# A helical minibinder at a threonine loop

A loop threonine, with a hydroxyl for hydrogen bonding and a methyl group for packing, marks this site on the anaerobic ribonucleoside-triphosphate reductase-activating protein from Bacillota. The binder is a 63-residue helical miniprotein.

Target sequence: MNNNLLKVAGIIETSVNDGPGIRTVLFFQGCSINCKYCHNESIWNTEQSKNYTIKNLFLFINKKCINKKLTLSGGEPLDQYSNLIEFIKLIYKHNYDICLYTGYELDKVPQDILKYLTYLKTGPFIEKLKDSTLPFIGSKNQNFYKVIKGGGKICMREI

Starting binder: SNLSKKERKRAERRLDYNQVLLQQLKVFRRNAKRAGAKEDYDLAAMHVKKYKRVIKALKKLLQ

The two are predicted to dock like this:
């Protein structure tokens, strides 16, 4: 088996700025990194930059994320979708509050993932539209949603 | 401390980051108290204590 690897750039154990509440932030490797952390790459634990099996990533995160509130960010998490969805299913089964940050617009987000999310941020960071007064988003083009589930339906409430 | 120039810069950046985080946690804790959010308050208080210790250790390293 290919070990179902996820390519991780780093972790921030404790953040108050990456989704509602106090959260652990997991950064995936990719083409672009959220500009909020691009200039502070030295704060990421470089010993945690590696490829993980889904199981080993879960064990690692479960140790670090004591309140089970996890934000998935970094480069583009959805570029690793096939293994990412299996990891998300696993932590969802363990009652995690899951927030996903993606540079894709909502209509490009795989619909199957939404039932496992509590929060979703969509849209690329655009420097010209930067607005530091906005909660959880970095630029005006981005949207932040609460995922509402009920009656077999999934609704996205912008917050 | 006998840190190299590179090691000193890294420790200084980590200190700066954790000082900002500590202040953010204190604000979060105060907001949780005002909202009556007991679990959020207790979690924030635990993190404030933790990061005060982290900052103290980093300051000692940089002496």
């Amino acid at each position: 088996m290919n070990n179902n690897l996820l390519k991780v750039a780093g972790i921030i154990e404790t953040s108050v700025n990456d989704g509602p509440g106090i959260r652990t932030v997991l950064f995936f490797q990719g083409c672009s990194i959220n500009c909020k952390y691009c200039h502070n790459e030295s704060i990421w634990n470089t010993e945690q930059s590696k490829n993980y099996t889904i199981k080993n990533l879960f064990l690692f995160i479960n140790k670090k994320c004591i309140n089970k509130k996890l934000t998935l960010s970094g480069g583009e998490p959805l570029d690793q979708y096939s293994n990412l969805i299996e990891f998300i299913k696993l932590i969802y089964k363990h009652n995690y509050d899951i927030c996903l940050y993606t540079g894709y617009e909502l209509d490009k987000v795989p619909q199957d993932i939404l039932k496992y999310l509590t929060y979703l941020k969509t849209g690329p960071f655009i420097e010209k539209l930067k607005d530091s007064t906005l909660p959880f988003i970095g630029s005006k083009n981005q949207n932040f949603y609460k995922v509402i589930k009920g009656g077999g339906k999934i609704c996205m409430r912008e917050i | 401390s006998n840190l190299s120039k590179k090691e000193r810069k890294r420790a200084e950046r980590r200190l700066d980051y954790n000082q900002v985080l500590l202040q953010q946690l204190k604000v979060f804790r105060r907001n949780a108290k005002r909202a009556g959010a007991k679990e959020d308050y207790d979690l924030a208080a635990m993190h404030v204590k933790k990061y005060k210790r982290v900052i103290k250790a980093l300051k000692k390293l940089l002496q």

Every structure and outcome here is computed, with binding judged from models of the complex rather than measured.

That threonine is the target's T14. Binder helix 1 runs past it and the target's V16, N17, G21 and I22, while helix 2 also reaches the target's E13, I66 and N67. Each mutant carries one mutation in the binder and is compared with the current lead, initially the starting design.

## Helix 1 and the target's loops

Q: Binder R14 has no steady contact with the target. What does R14K do?

A: Predicted affinity rises, and R14K is carried forward in the current lead. K14 packs against the target's S42, while binder R13 loses its hydrogen bond to that serine. Lysine keeps the positive charge with a smaller tip that may fit more easily, though this exchange of contacts does not clearly explain the gain.

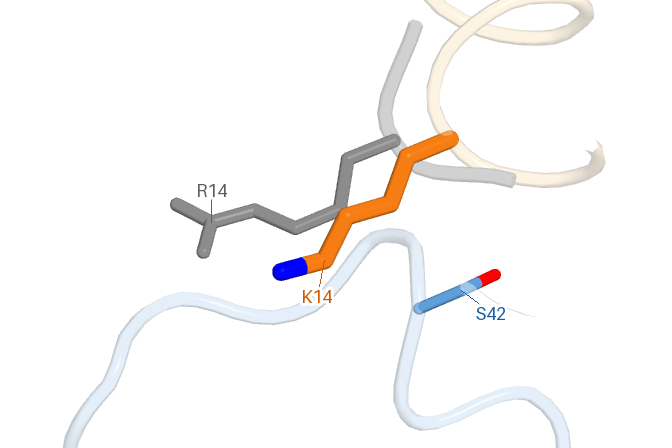
R14K near the target's S42, with the old side chain in gray, the new one in orange and target residues in blue. These views use one predicted model apiece and draw its polar contacts as dashes; the text goes by what most predictions agree on, which may be fewer bonds.

Q: Binder Q24 rests against the target's V16. How does Q24Y fare?

A: The mutant is predicted to bind far worse, and the model cannot place it reliably. A rigid aromatic ring may be hard to accommodate where flexible glutamine lies along the loop.

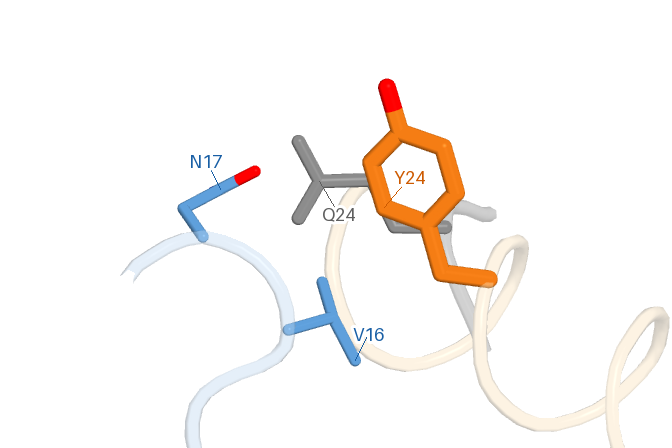
Q24Y beside the target's V16 and N17.

Q: Binder R10 leans on the target's S42. What follows from R10T?

A: The ranking is essentially unchanged, and the current lead keeps R10. The shorter threonine makes no lasting contact with the target, which suggests that the arginine's contact contributes little.

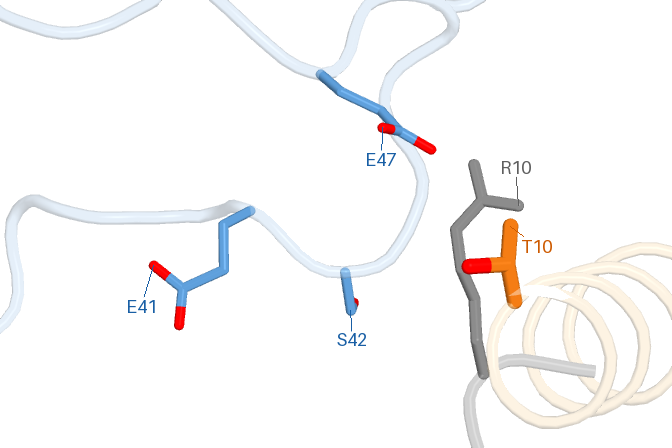
R10T with the target's E41, S42 and E47.

Q: Binder F28 lies over the target's G21 and I22. What happens with F28Q?

A: Predicted affinity falls sharply, leaving no dependable binding pose. Glycine has no side chain, so a flat ring can approach its backbone while also covering the neighboring isoleucine. A polar amide probably cannot replace that broad nonpolar face.

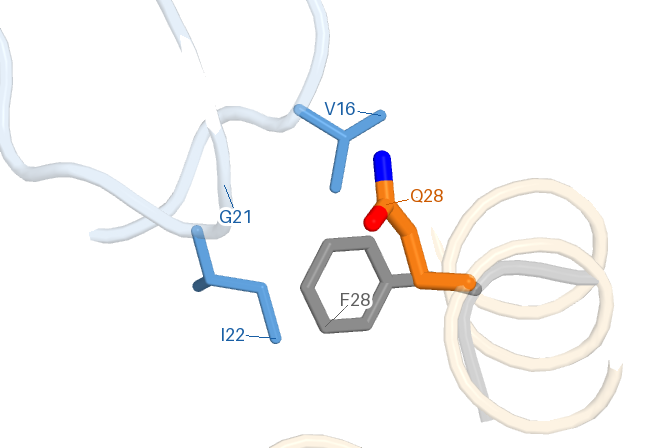
F28Q with the target's V16, G21 and I22.

Q: Binder L25 packs against the target's I22. How does L25F compare?

A: It ranks far lower, and its position on the target becomes uncertain. Both side chains are hydrophobic, so the likely issue is shape: phenylalanine is larger and stiffer than leucine and may crowd the loop.

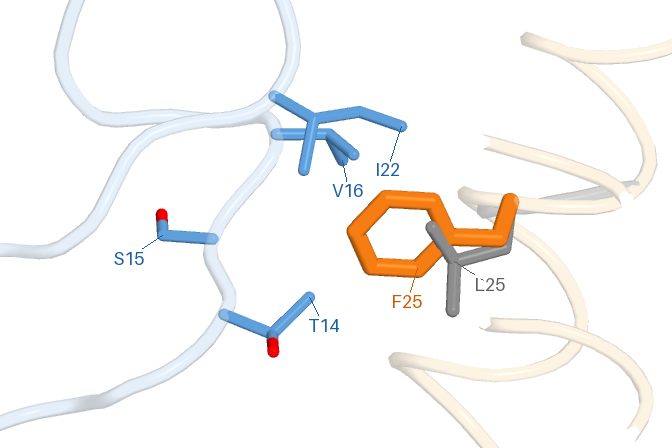
L25F, overlaid on the earlier design's pose, with the target's T14, S15, V16 and I22.

Q: Q24I puts isoleucine in place of the binder glutamine that touches the target's V16. What is the effect?

A: Predicted affinity drops steeply, and no convincing pose emerges. Isoleucine might seem a natural partner for valine, but it branches close to the backbone and lacks a polar tip. Either feature could suit this spot poorly.

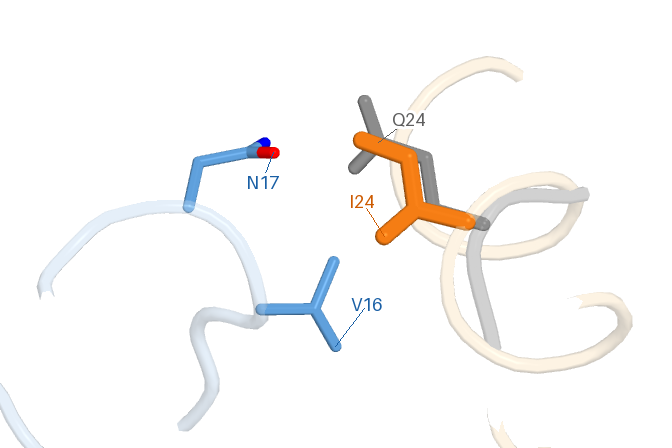
Q24I, overlaid on the earlier design's pose, near the target's V16 and N17.

Q: Binder L21 sits against the target's T14. What does L21E bring?

A: This mutant is predicted to bind much worse, with no trustworthy placement. Leucine can cover the nonpolar part of threonine, whereas glutamate would probably pay a high price to shed water from its charge there.

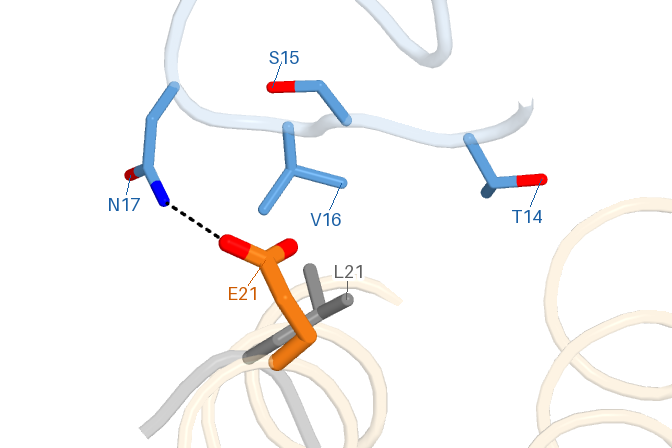
L21E alongside the target's T14, S15, V16 and N17.

Q: How does Q24L change things at the binder's contact with the target's V16?

A: The mutant ranks far below the current lead. L24 still packs on V16, so the contacts alone do not explain the loss. Glutamine's polar end may matter: in the starting model it forms a hydrogen bond with the target's N17, which leucine's side chain cannot do.

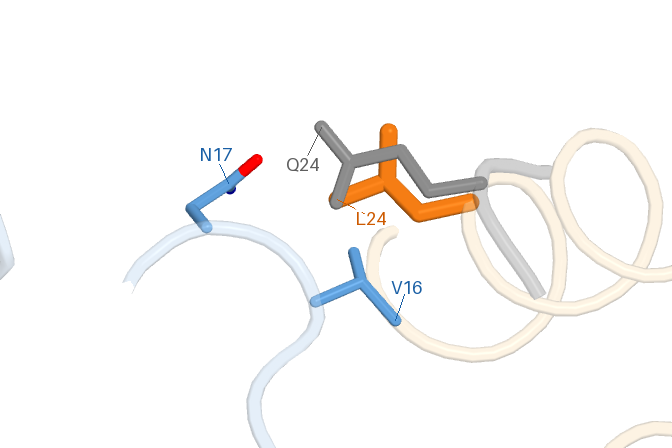
Q24L next to the target's V16 and N17.

Q: Q24A trims the binder side chain lying on the target's V16 to a methyl group. Where does it rank?

A: It ranks lower, though the drop is smaller than with tyrosine, isoleucine or leucine. A24 only grazes V16, and a new hydrogen bond from binder R10 to the backbone of the target's W44 does not make up the difference. Losing contact here seems less costly than adding ill-fitting bulk.

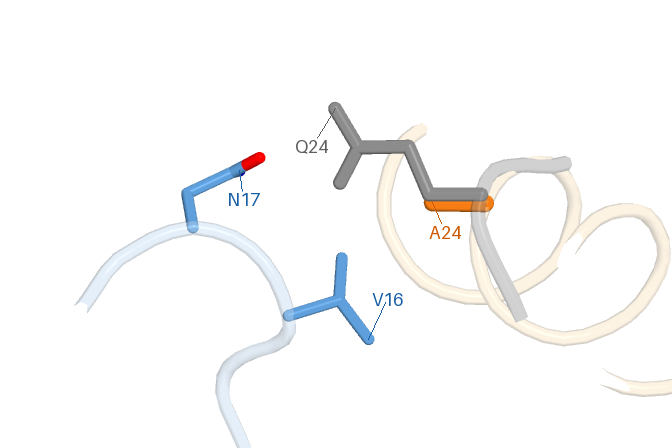
Q24A with the target's V16 and N17.

Q: F28S exchanges the binder ring on the target's G21 and I22 for serine. What results?

A: Predicted affinity falls a long way, and the model finds no reliable arrangement for the complex. Like glutamine, serine is polar and lacks a ring, which supports the idea that this patch needs nonpolar cover.

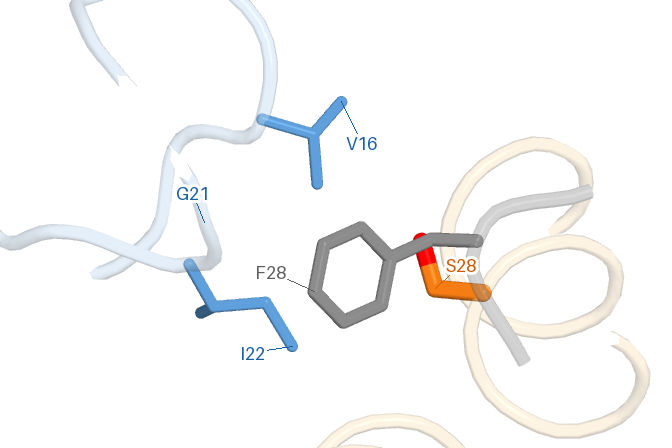
F28S near the target's V16, G21 and I22.

## Both helices, facing I66 and the T14 loop

Q: On binder helix 2, M46 packs against the target's I66. What does M46V do?

A: Predicted affinity holds about level, and M46 stays in the current lead. Valine has no steady target contact, while binder F28 gains one with the target's V16. Either the methionine contact is minor or the new packing offsets its loss.

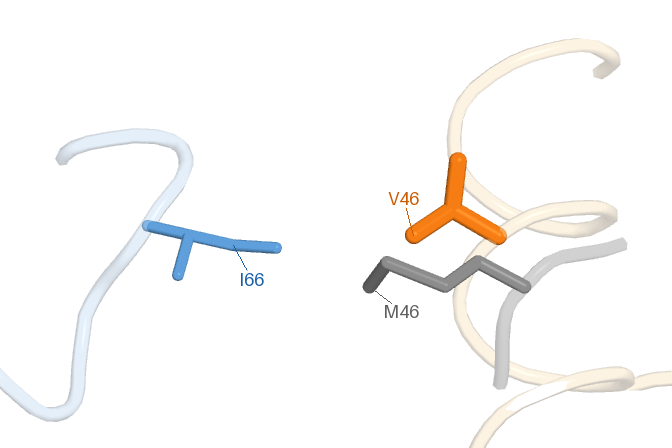
M46V beside the target's I66.

Q: Binder L21 covers the target's T14. How does L21H perform?

A: It is predicted to bind far worse, and its pose is unresolved. Histidine is mostly uncharged, so the charge of the earlier glutamate is unlikely to be the whole story. Both results suggest a preference for leucine's nonpolar shape.

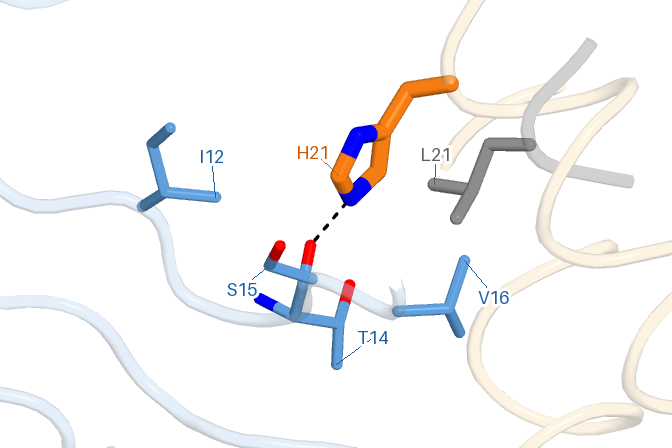
L21H with the target's I12, T14, S15 and V16.

Q: What happens when Q24F sets a phenyl ring where the binder's glutamine meets the target's V16?

A: The mutant ranks much lower and cannot be positioned with confidence. Tyrosine behaves the same way, so the ring itself is the likelier problem, with or without a hydroxyl.

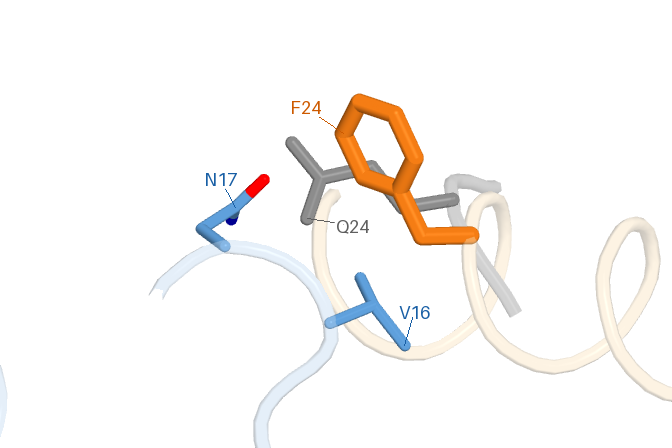
Q24F near the target's V16 and N17.

Q: Q24R gives the binder a longer, charged side chain at that same contact with the target's V16. How does it compare?

A: Predicted affinity falls, although less than with the large hydrophobic replacements. R24 packs against both V16 and the target's N17. A flexible chain with a polar end seems easier to tolerate here, but wider contact does not bring arginine level with glutamine.

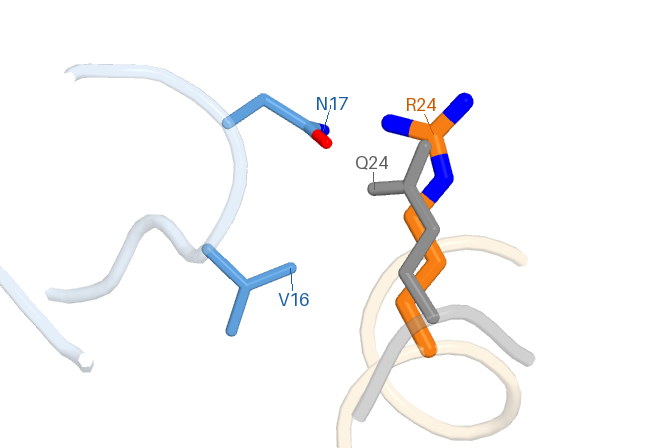
Q24R alongside the target's V16 and N17.

## The surface around I12, T14 and I22

Q: Binder H47 touches the target's T14 and I22. What comes of H47L?

A: The mutant is predicted to bind better, so H47L joins R14K in the current lead. L47 keeps the I22 contact and gives up the one with T14. Leucine probably matches the isoleucine better than a polar ring does, and it also favors a helical backbone.

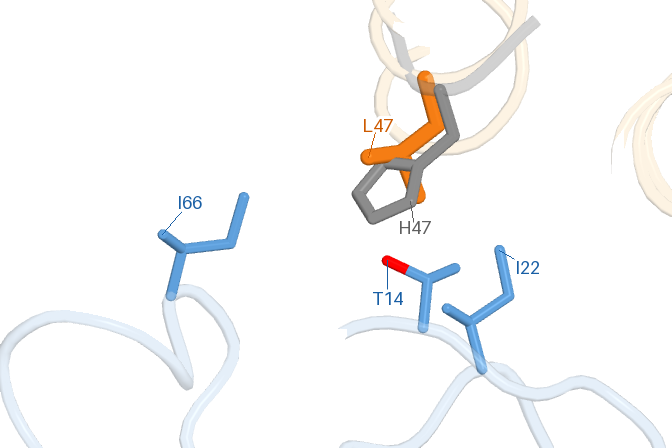
H47L with the target's T14, I22 and I66.

Q: In the current lead, binder Y17 packs on the target's I12 and forms a hydrogen bond to the backbone of T14. What does Y17F do?

A: Predicted affinity rises, and the current lead takes on Y17F. The ring still packs against I12, while the hydrogen bond disappears with the hydroxyl. That bond may not have repaid the cost of taking the hydroxyl out of water.

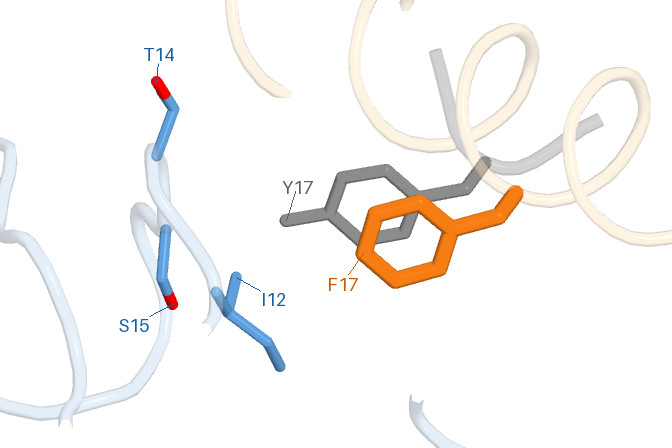
Y17F beside the target's I12, T14 and S15.

Q: Binder Y51 both packs against and hydrogen bonds to the target's T14. How does Y51D fare?

A: It ranks lower. D51 has no steady contact with the target, and binder L25 also loses its packing on the target's I22. Aspartate is probably too short to reach T14, and its charge may be unwelcome near the target's E13. This mutant cannot separate the value of the ring from that of the hydroxyl.

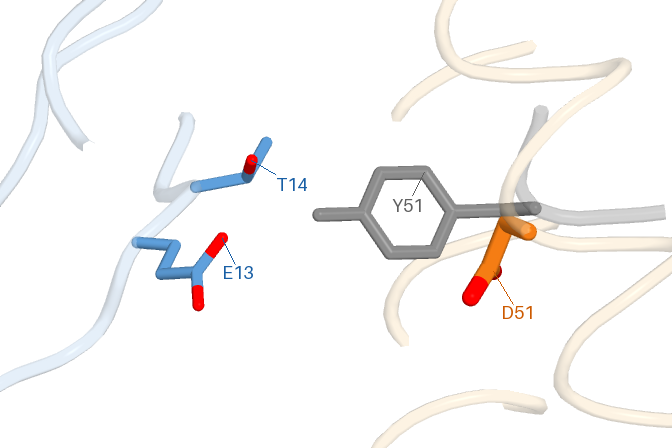
Y51D near the target's E13 and T14.

Q: Binder M46 now only brushes the target's I66. What is the effect of M46K?

A: The mutant ranks about the same, and the current lead is retained. K46 makes equally faint contact with I66. Together with the valine result, this suggests a permissive position at the rim of the interface.

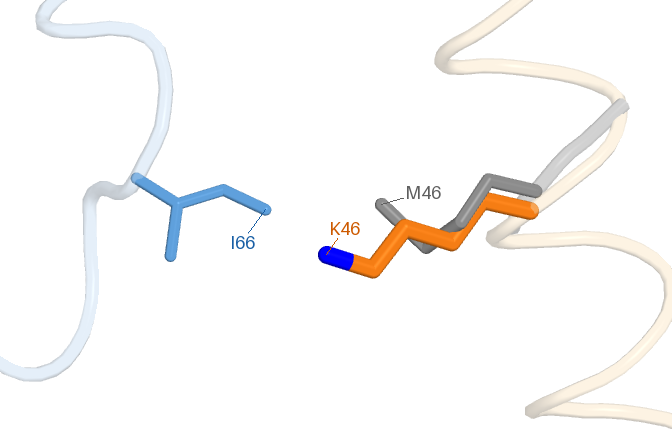
M46K next to the target's I66.

## What this target wants

The best design overall combines R14K, H47L and Y17F. It ranks far higher than the starting binder, and its interface is modelled with confidence.

Final binder: SNLSKKERKRAERKLDFNQVLLQQLKVFRRNAKRAGAKEDYDLAAMLVKKYKRVIKALKKLLQ

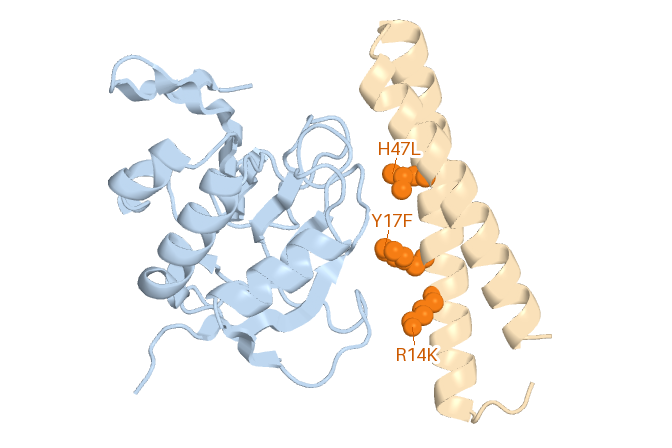
The whole final complex, with the target in pale blue, the binder in pale orange and side chains that differ from the start as orange spheres.

The predictions favor closely fitted nonpolar side chains on this loop surface. Binder L21 covers the target's T14, L25 spans T14 and I22, F28 lies over G21 and I22, and L47 adds further packing on I22. Against the target's I12, phenylalanine is preferred to tyrosine at binder position 17.

They also favor selected polar residues. Binder Q24, on the target's V16, outranks every replacement tried, and Y51 supplies both packing and a hydrogen bond at the target's T14. The binder's K50 salt bridge to the target's E13 and its L43 packing on I22, I66 and N67 persist, though neither is tested by mutation. Lysine is favored over arginine at binder position 14, despite making no steady contact in the final model, while positions 10 and 46 appear tolerant.

The changes to avoid in the binder, by these predictions, are polar replacements at 21 and 28, a phenyl ring at 25, aspartate at 51 and large hydrophobic side chains at 24.